# Design review of an antibody Fv against Enquatrovirus Gp40

The target is Gp40 from Enquatrovirus, possibly just one domain of it. Its site combines a helical face, a loop and an adjoining strand, with exposed hydrophobic side chains among basic and acidic ones.

Target sequence: MTKQIEEKKHHWLVAAQLTFVIPDNKDGQEGAVIVQNTMLLTEEKQVTFRDLGRAQSALFQNLNDRFGQVVDVRDIVFLNVSYLGHMSQPDFQQNLVTKDTAAKKAKLKAVE

Starting Fv: VH: EVQLVQSGAEVKKPGASVKVSCKASGYTFTSYYIHWVRQAPGQGLEWIGGIYPKHDSAFYRRKFQGRVTMTADTSTSTVYMELSSLRSEDTAVYYCARNEISTNSLEYWGQGTLVTVSS VL: DVQVTQSPSSLSASVGDRVTITCRSSESLFKNNIPGFLSWYLHKPGKAPQLLIYEIDRRASGVPDRFSGSGSGTDFTLTISSLQPEDFATYYCQQSSYRSSTFGQGTKVEIK

Here is the predicted structure of the unmutated complex.
């Protein structure tokens, strides 16, 4: 196991509205609007201009992957930056298997 | 180790085309953009455009729109830049560089390819 | 399109001198709620450019402490606190945003 797996980071849910066009679609190029989330991880409990840049880059990459090409983003509006907590990546992912889920599994096993 | 290795020098006549290759190694090729930058003799650095290899999707500086084509071959981890309708002012050293998407900076560069356009 | 102008175009200096190079962009780094990026490069004839500073003021890996960046909005500065023999080169600033990039015209630093 590497040290990075257990390292705690501040987790933020970033929501933003993106206005974009698909360059290859039509000569008239239709505008589109989408709202997307991304996870932002920081070393301190703060979100700086640089951190917003990283969040923006993740949002643009997700949009490009959704449309299978580099789309032309015309505007971004950050709607919300929500703090989720200071936790390791495994702890963040435990919502798939929580203490409550583990206790429920143990209960089911004991009835059997 | 990240490496970008470019094809060798080219000599072309005006009106011809040139295709320069950039072979990437030491990282996940499809996860990063590759940008192309040139420097003509006695001139500064000039950004030409970039490509996202995952989708073979390119974007170009307006000045080069219509003359440049960038493509990616994920099977060989290689990006190509083709510049057509060459003029003498296209004589330059052409660089590929890996773009760090989170910082939009160019940390890893190819060795450069001299393209000479002469009559 | 974004235009980036460096000042001065060239300068002569001696080893040990403090050198300051400025970069002015025609557009703010934060336009339409889209954060932009500002980097500095060193370039010597016959070699590939070398990244010195990214995100305005962060040194790239292996770059000495004598290099520092600062600025905001449209005005940015690269400072070399004590010029060394290996620092005689041409320096470029770069403003980049989503799907675009512009280099300044360069500043040549020559030995006096």
């Amino acid at each position: 196991m590497t040290k990075q797996i257990e390292e705690k980071k501040h987790h933020w849910l970033v929501a933003a509205q993106l206005t974009f066009v698909i360059p290859d679609n039509k000569d008239g190029q239709e505008g589109a609007v989408i709202v997307q989330n991304t996870m932002l991880l920081t070393e301190e409990k703060q979100v700086t201009f640089r951190d917003l840049g990283r969040a923006q880059s993740a949002l643009f990459q997700n949009l490009n992957d959704r449309f299978g090409q580099v789309v032309d983003v015309r505007d971004i509006v950050f709607l919300n930056v929500s703090y989720l907590g200071h936790m390791s990546q495994p702890d963040f992912q435990q919502n798939l298997v929580t203490k409550d889920t583990a206790a429920k599994k143990a209960k089911l096993k004991a009835v059997e | 180790e990240v490496q970008l290795v470019q094809s060798g020098a080219e000599v072309k006549k005006p009106g011809a085309s040139v295709k320069v290759s950039c072979k990437a190694s030491g990282y996940t090729f499809t996860s990063y953009y590759i940008h192309w930058v040139r420097q003509a003799p006695g001139q500064g650095l000039e950004w030409i455009g970039g490509i996202y290899p995952k989708h073979d999707s390119a974007f170009y500086r307006r000045k080069f729109q219509g003359r440049v084509t960038m493509t990616a071959d994920t099977s060989t981890s290689t990006v190509y830049m083709e510049l057509s309708s060459l003029r003498s002012e296209d004589t330059a050293v052409y660089y590929c560089a890996r773009n760090e998407i989170s910082t939009n900076s160019l940390e890893y560069w190819g060795q450069g390819t001299l393209v000479t356009v002469s009559s | 399109d974004v235009q980036v102008t460096q000042s001065p175009s060239s300068l002569s200096a001696s080893v040990g001198d403090r050198v300051t190079i400025t970069c002015r962009s025609s557009e703010s780094l934060f336009k339409n709620n889209i954060p932009g990026f500002l980097s500095w490069y060193l370039h010597k004839p016959g070699k590939a450019p070398q990244l010195l500073i990214y995100e305005i003021d962060r040194r790239a890996s292996g770059v000495p402490d004598r290099f520092s960046g600062s600025g905001s909005g449209t005005d940015f500065t690269l400072t070399i606190s004590s010029l060394q023999p290996e620092d005689f080169a041409t320096y470029y600033c770069q403003q980049s945003s989503y799907r675009s990039s512009t280099f300044g015209q360069g500043t040549k630093v020559e030995i006096k």

Binder residues are marked HC (heavy chain) or LC (light chain), and unmarked residues belong to Gp40. Numbering is sequential along each chain. Every structure and effect on binding here is computed, so each is a plausible estimate and not a measurement.

Initially, the second HC loop meets Asp65 and the target loop from Gly68 to Val70. The LC covers the helix around Phe49 and Arg50 and reaches the strand at Asp72.

1. With arginine in place of HC His55, the candidate is predicted to bind much more weakly. The histidine hydrogen-bonds to Asp65 and rests against Gly68 and Gln69, whereas the variant cannot be placed reliably on the target. Arginine could pair with an aspartate, but it may be too long for this spot.

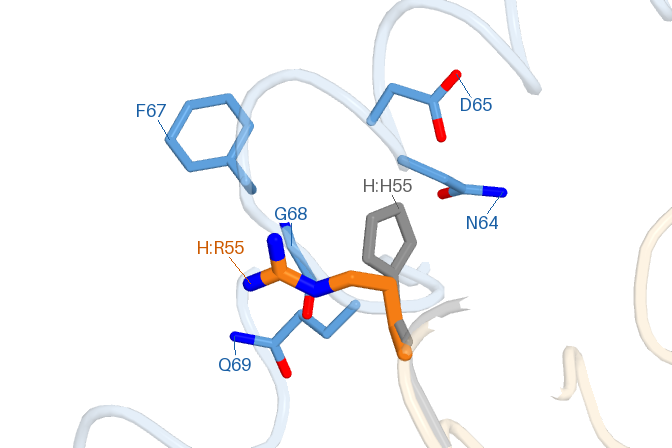
Arginine (orange) in place of HC His55 (gray), overlaid on the earlier pose, with target Asp65, Gly68 and Gln69 in blue. In every panel, a dashed line is a polar contact in that particular model; the discussion ignores those that don't recur across predictions.

2. Phenylalanine in place of LC Arg99 makes a far poorer predicted binder. The arginine lies against Val70 and forms a salt bridge with Asp72. No dependable arrangement emerges for the variant, perhaps because a neutral ring cannot replace that polar interaction.

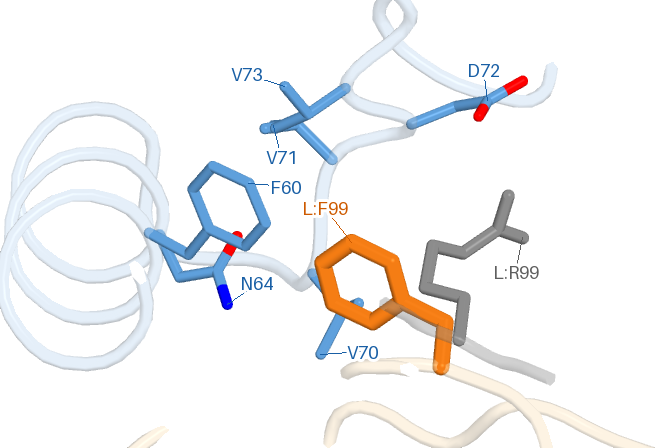
Phenylalanine in place of LC Arg99, near target Val70 and Asp72.

3. Tryptophan in place of LC Tyr98 leaves predicted binding about the same. Tyrosine touches Phe60, Val70 and Val73 and hydrogen-bonds to the Val71 backbone, while tryptophan leans on the target helix at Ser57, Phe60 and Gln61. The exchange appears even, and tyrosine stays.

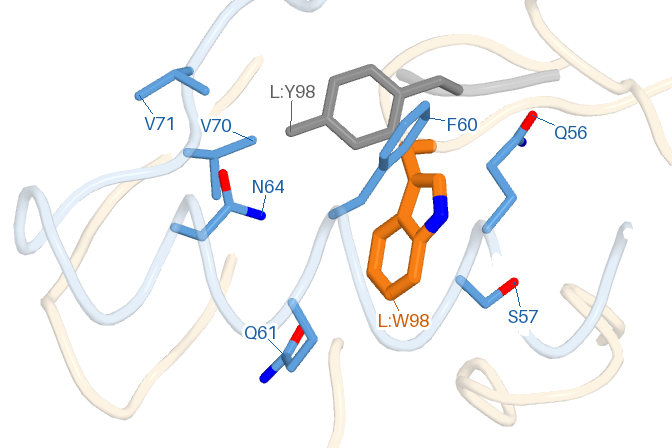
Tryptophan in place of LC Tyr98, with target Ser57, Phe60, Gln61 and Val71.

4. This candidate has tyrosine in place of HC Ser57 and asparagine in place of LC Tyr98, and the modelled interface deteriorates sharply. The original residues hydrogen-bond to the backbone of Val70 and Val71, respectively, and the variant has no trustworthy placement. Crowding at the HC position or loss of the LC ring could be responsible.

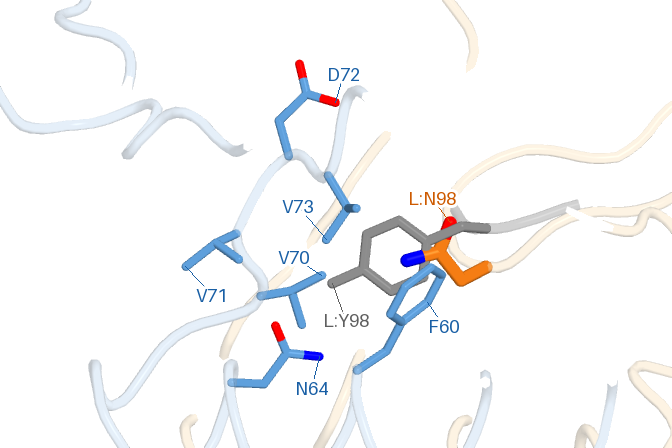
Asparagine in place of LC Tyr98, overlaid on the earlier pose beside target Phe60, Val70, Val71 and Val73.

5. With phenylalanine in place of HC Tyr33, the modelled interface improves. Tyrosine hydrogen-bonds to Asn64 and contacts Val70, whereas phenylalanine only grazes these and Gln61. LC Ile34 also loses touch with Ile76, so the contacts do not explain the gain. This candidate becomes the best design so far.

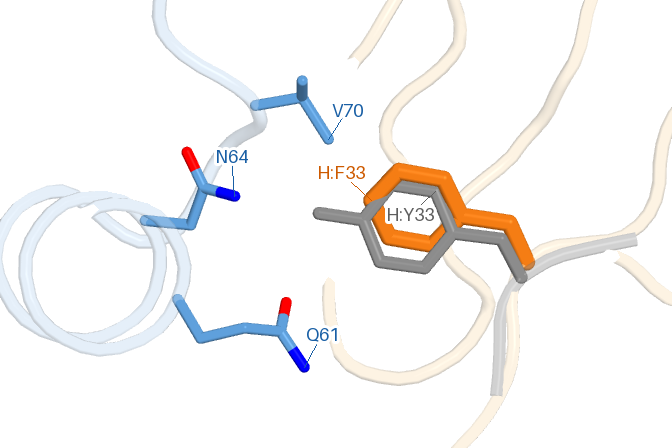
Phenylalanine in place of HC Tyr33, with target Gln61, Asn64 and Val70.

6. Leucine in place of the new HC Phe33 yields a poorer predicted binder. The ring's light contacts give way to none that persist, suggesting that leucine fills the space less well. Phenylalanine is retained.

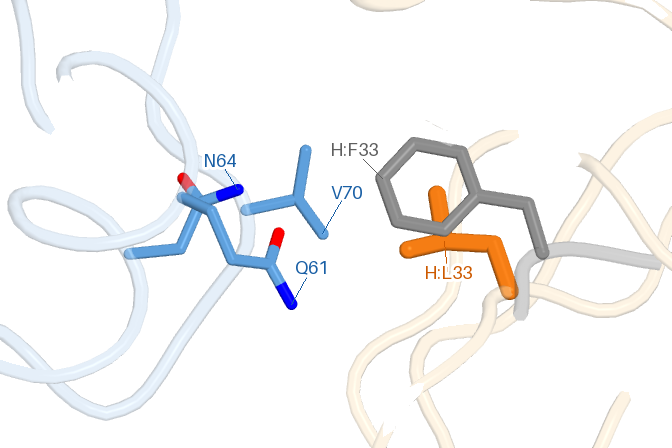
Leucine in place of HC Phe33, with target Gln61, Asn64 and Val70.

7. Leucine in place of LC Phe30 makes no appreciable difference to the modelled interface and is not kept. Both side chains sit against Phe49, so a hydrophobic contact seems sufficient here, with or without a ring.

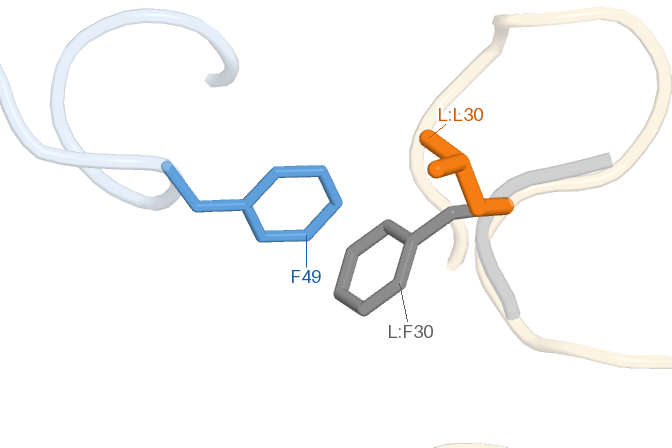
Leucine in place of LC Phe30, beside target Phe49.

8. Given isoleucine in place of LC Pro35, the Fv is predicted to bind more tightly. In the best design so far, proline touches Phe49 and Gln56. Isoleucine covers Phe49, Leu52 and Gly53, and its backbone hydrogen-bonds to Gln56. Nearby, LC Asn33 gains a hydrogen bond to Asp75, while LC Glu55 loses its bonds to Arg50. A better fit to this nonpolar patch, or release from proline's rigid backbone, may explain the gain. The edit is carried forward.

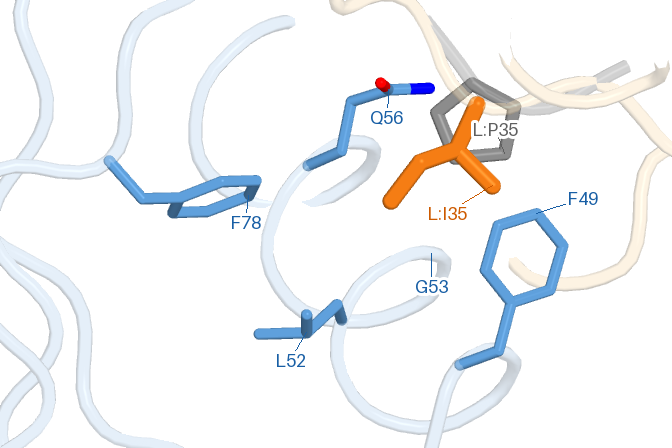
Isoleucine in place of LC Pro35, with target Phe49, Leu52, Gly53 and Gln56.

9. With histidine in place of LC Ile35, predicted binding holds level. Histidine loses Leu52 but keeps Phe49, Gly53 and the backbone bond to Gln56, which suggests that the position does not strictly need an aliphatic side chain. Isoleucine remains.

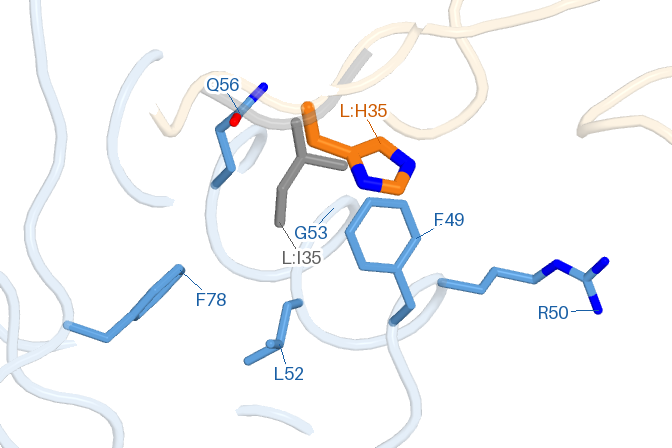
Histidine in place of LC Ile35, with target Phe49, Leu52, Gly53 and Gln56.

10. Glutamate in place of LC Arg58 gives a comparable predicted binder. A positive charge close to Arg50 is replaced by a salt bridge to it, and LC Glu55 pairs with Arg50 and Arg54, although HC His55 loses Gln69. The contacts do not show why better charge matching brings no benefit. The edit is not adopted.

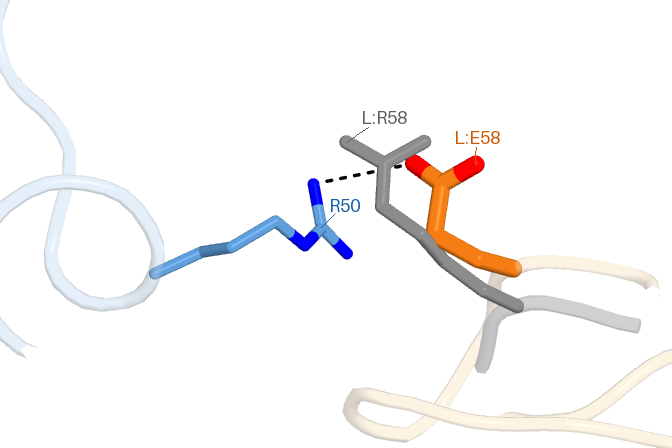
Glutamate in place of LC Arg58, beside target Arg50.

11. With threonine in place of HC Ser57 and aspartate in place of HC Ser102, the candidate is predicted to bind more weakly. Threonine still touches Gln69 and Val70 but lacks serine's hydrogen bond to the Val70 backbone. Aspartate settles against Arg54, which its predecessor only brushes, without forming a salt bridge. HC Phe33 and HC Ile101 also part from Gln61. The missing backbone bond is a plausible cause, but neither edit is tested alone.

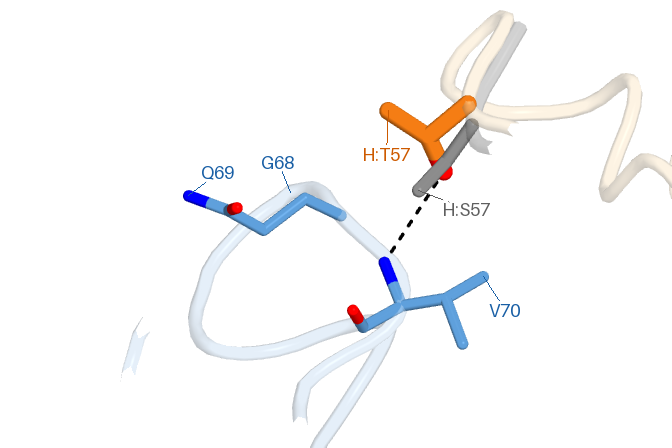
Threonine in place of HC Ser57, with target Gly68, Gln69 and Val70.

12. Combining glutamate in place of LC Arg58 with tryptophan in place of LC Tyr98 leaves predicted binding essentially unchanged. Glutamate again pairs with Arg50. Tryptophan keeps Phe60 and trades the hydrogen bond that tyrosine now makes with Asn64 for contact with target Ser57 and Gln61. The edits are neutral together, as they are separately, and neither is kept.

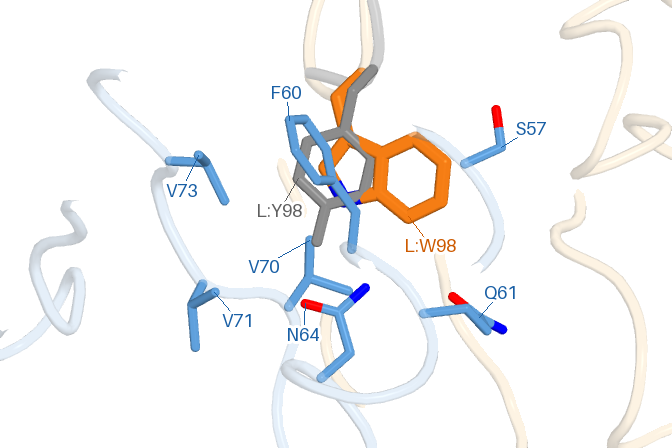
Tryptophan in place of LC Tyr98, with target Ser57, Phe60, Gln61 and Asn64.

13. Asparagine in place of HC Phe59, together with threonine in place of LC Asp57, produces a much poorer predicted binder. Asparagine hardly reaches Val70, where the ring rested, and threonine has no lasting target contact to replace the salt bridge with Arg50. Either loss, or both, could account for the drop.

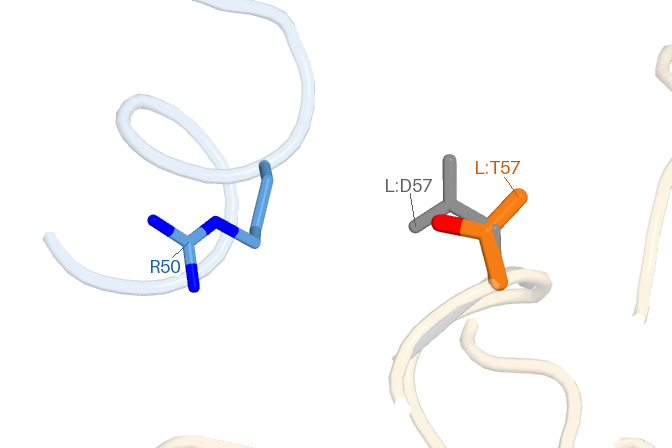
Threonine in place of LC Asp57, near target Arg50.

14. With serine in place of HC Tyr52 and threonine in place of LC Phe37, the modelled interface improves. Serine gives up tyrosine's hydrogen bond to Gln61 and contact with Asn64, and only skims Val70. Threonine loses phenylalanine's contact with Gly53. Meanwhile, HC His55 reaches Asn64, and LC Glu55 forms salt bridges with Arg50 and Arg54. Smaller side chains may let these neighbours settle, though neither edit can be credited alone. Both are kept.

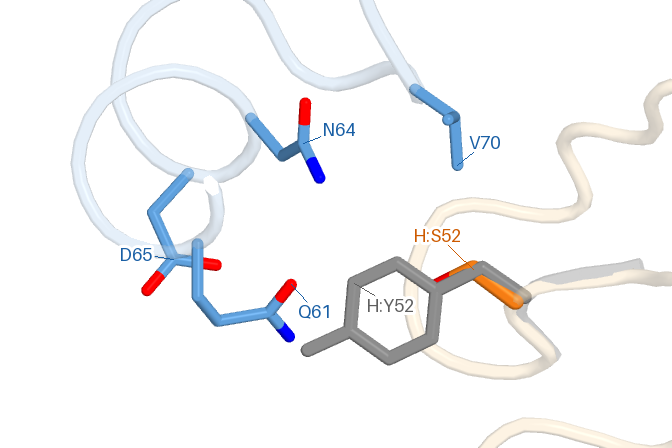
Serine in place of HC Tyr52, with target Gln61, Asn64, Asp65 and Val70.

Candidate 14 is the best overall and a far better predicted binder than the starting Fv. It carries HC Phe33, HC Ser52, LC Ile35 and LC Thr37.

Final Fv: VH: EVQLVQSGAEVKKPGASVKVSCKASGYTFTSYFIHWVRQAPGQGLEWIGGISPKHDSAFYRRKFQGRVTMTADTSTSTVYMELSSLRSEDTAVYYCARNEISTNSLEYWGQGTLVTVSS VL: DVQVTQSPSSLSASVGDRVTITCRSSESLFKNNIIGTLSWYLHKPGKAPQLLIYEIDRRASGVPDRFSGSGSGTDFTLTISSLQPEDFATYYCQQSSYRSSTFGQGTKVEIK

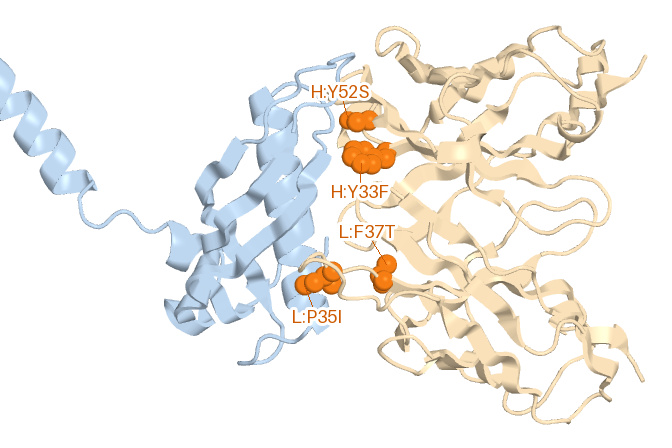
The final complex, with Gp40 in pale blue, the Fv in pale orange and side chains that differ from the start as orange spheres.

Around the target loop, the predictions favor closely fitted polar groups: HC His55 bonding to Asp65, the small HC Ser57 bonding to the Val70 backbone, and LC Arg99 spanning Val70 and Asp72. HC Lys54 adds a salt bridge to Asp65, and HC Phe59 covers Val70. Beside them, HC position 33 does better with phenylalanine than with tyrosine or leucine.

Along the helix, they favor an aromatic ring at LC position 98 against Phe60, with Phe49 covered by phenylalanine or leucine at LC position 30 and isoleucine or histidine at LC position 35. The acidic LC Glu55 and LC Asp57 meet the basic patch around Arg50, while another acid at LC position 58 adds no predicted benefit. Smaller side chains at HC position 52 and LC position 37 are favored as a pair.

The predictions argue against arginine at HC position 55 and phenylalanine at LC position 99. On the less certain evidence of paired edits, they also discourage enlarging HC Ser57, putting an acid at HC position 102, or removing the ring of LC Tyr98, the ring of HC Phe59 or the charge of LC Asp57.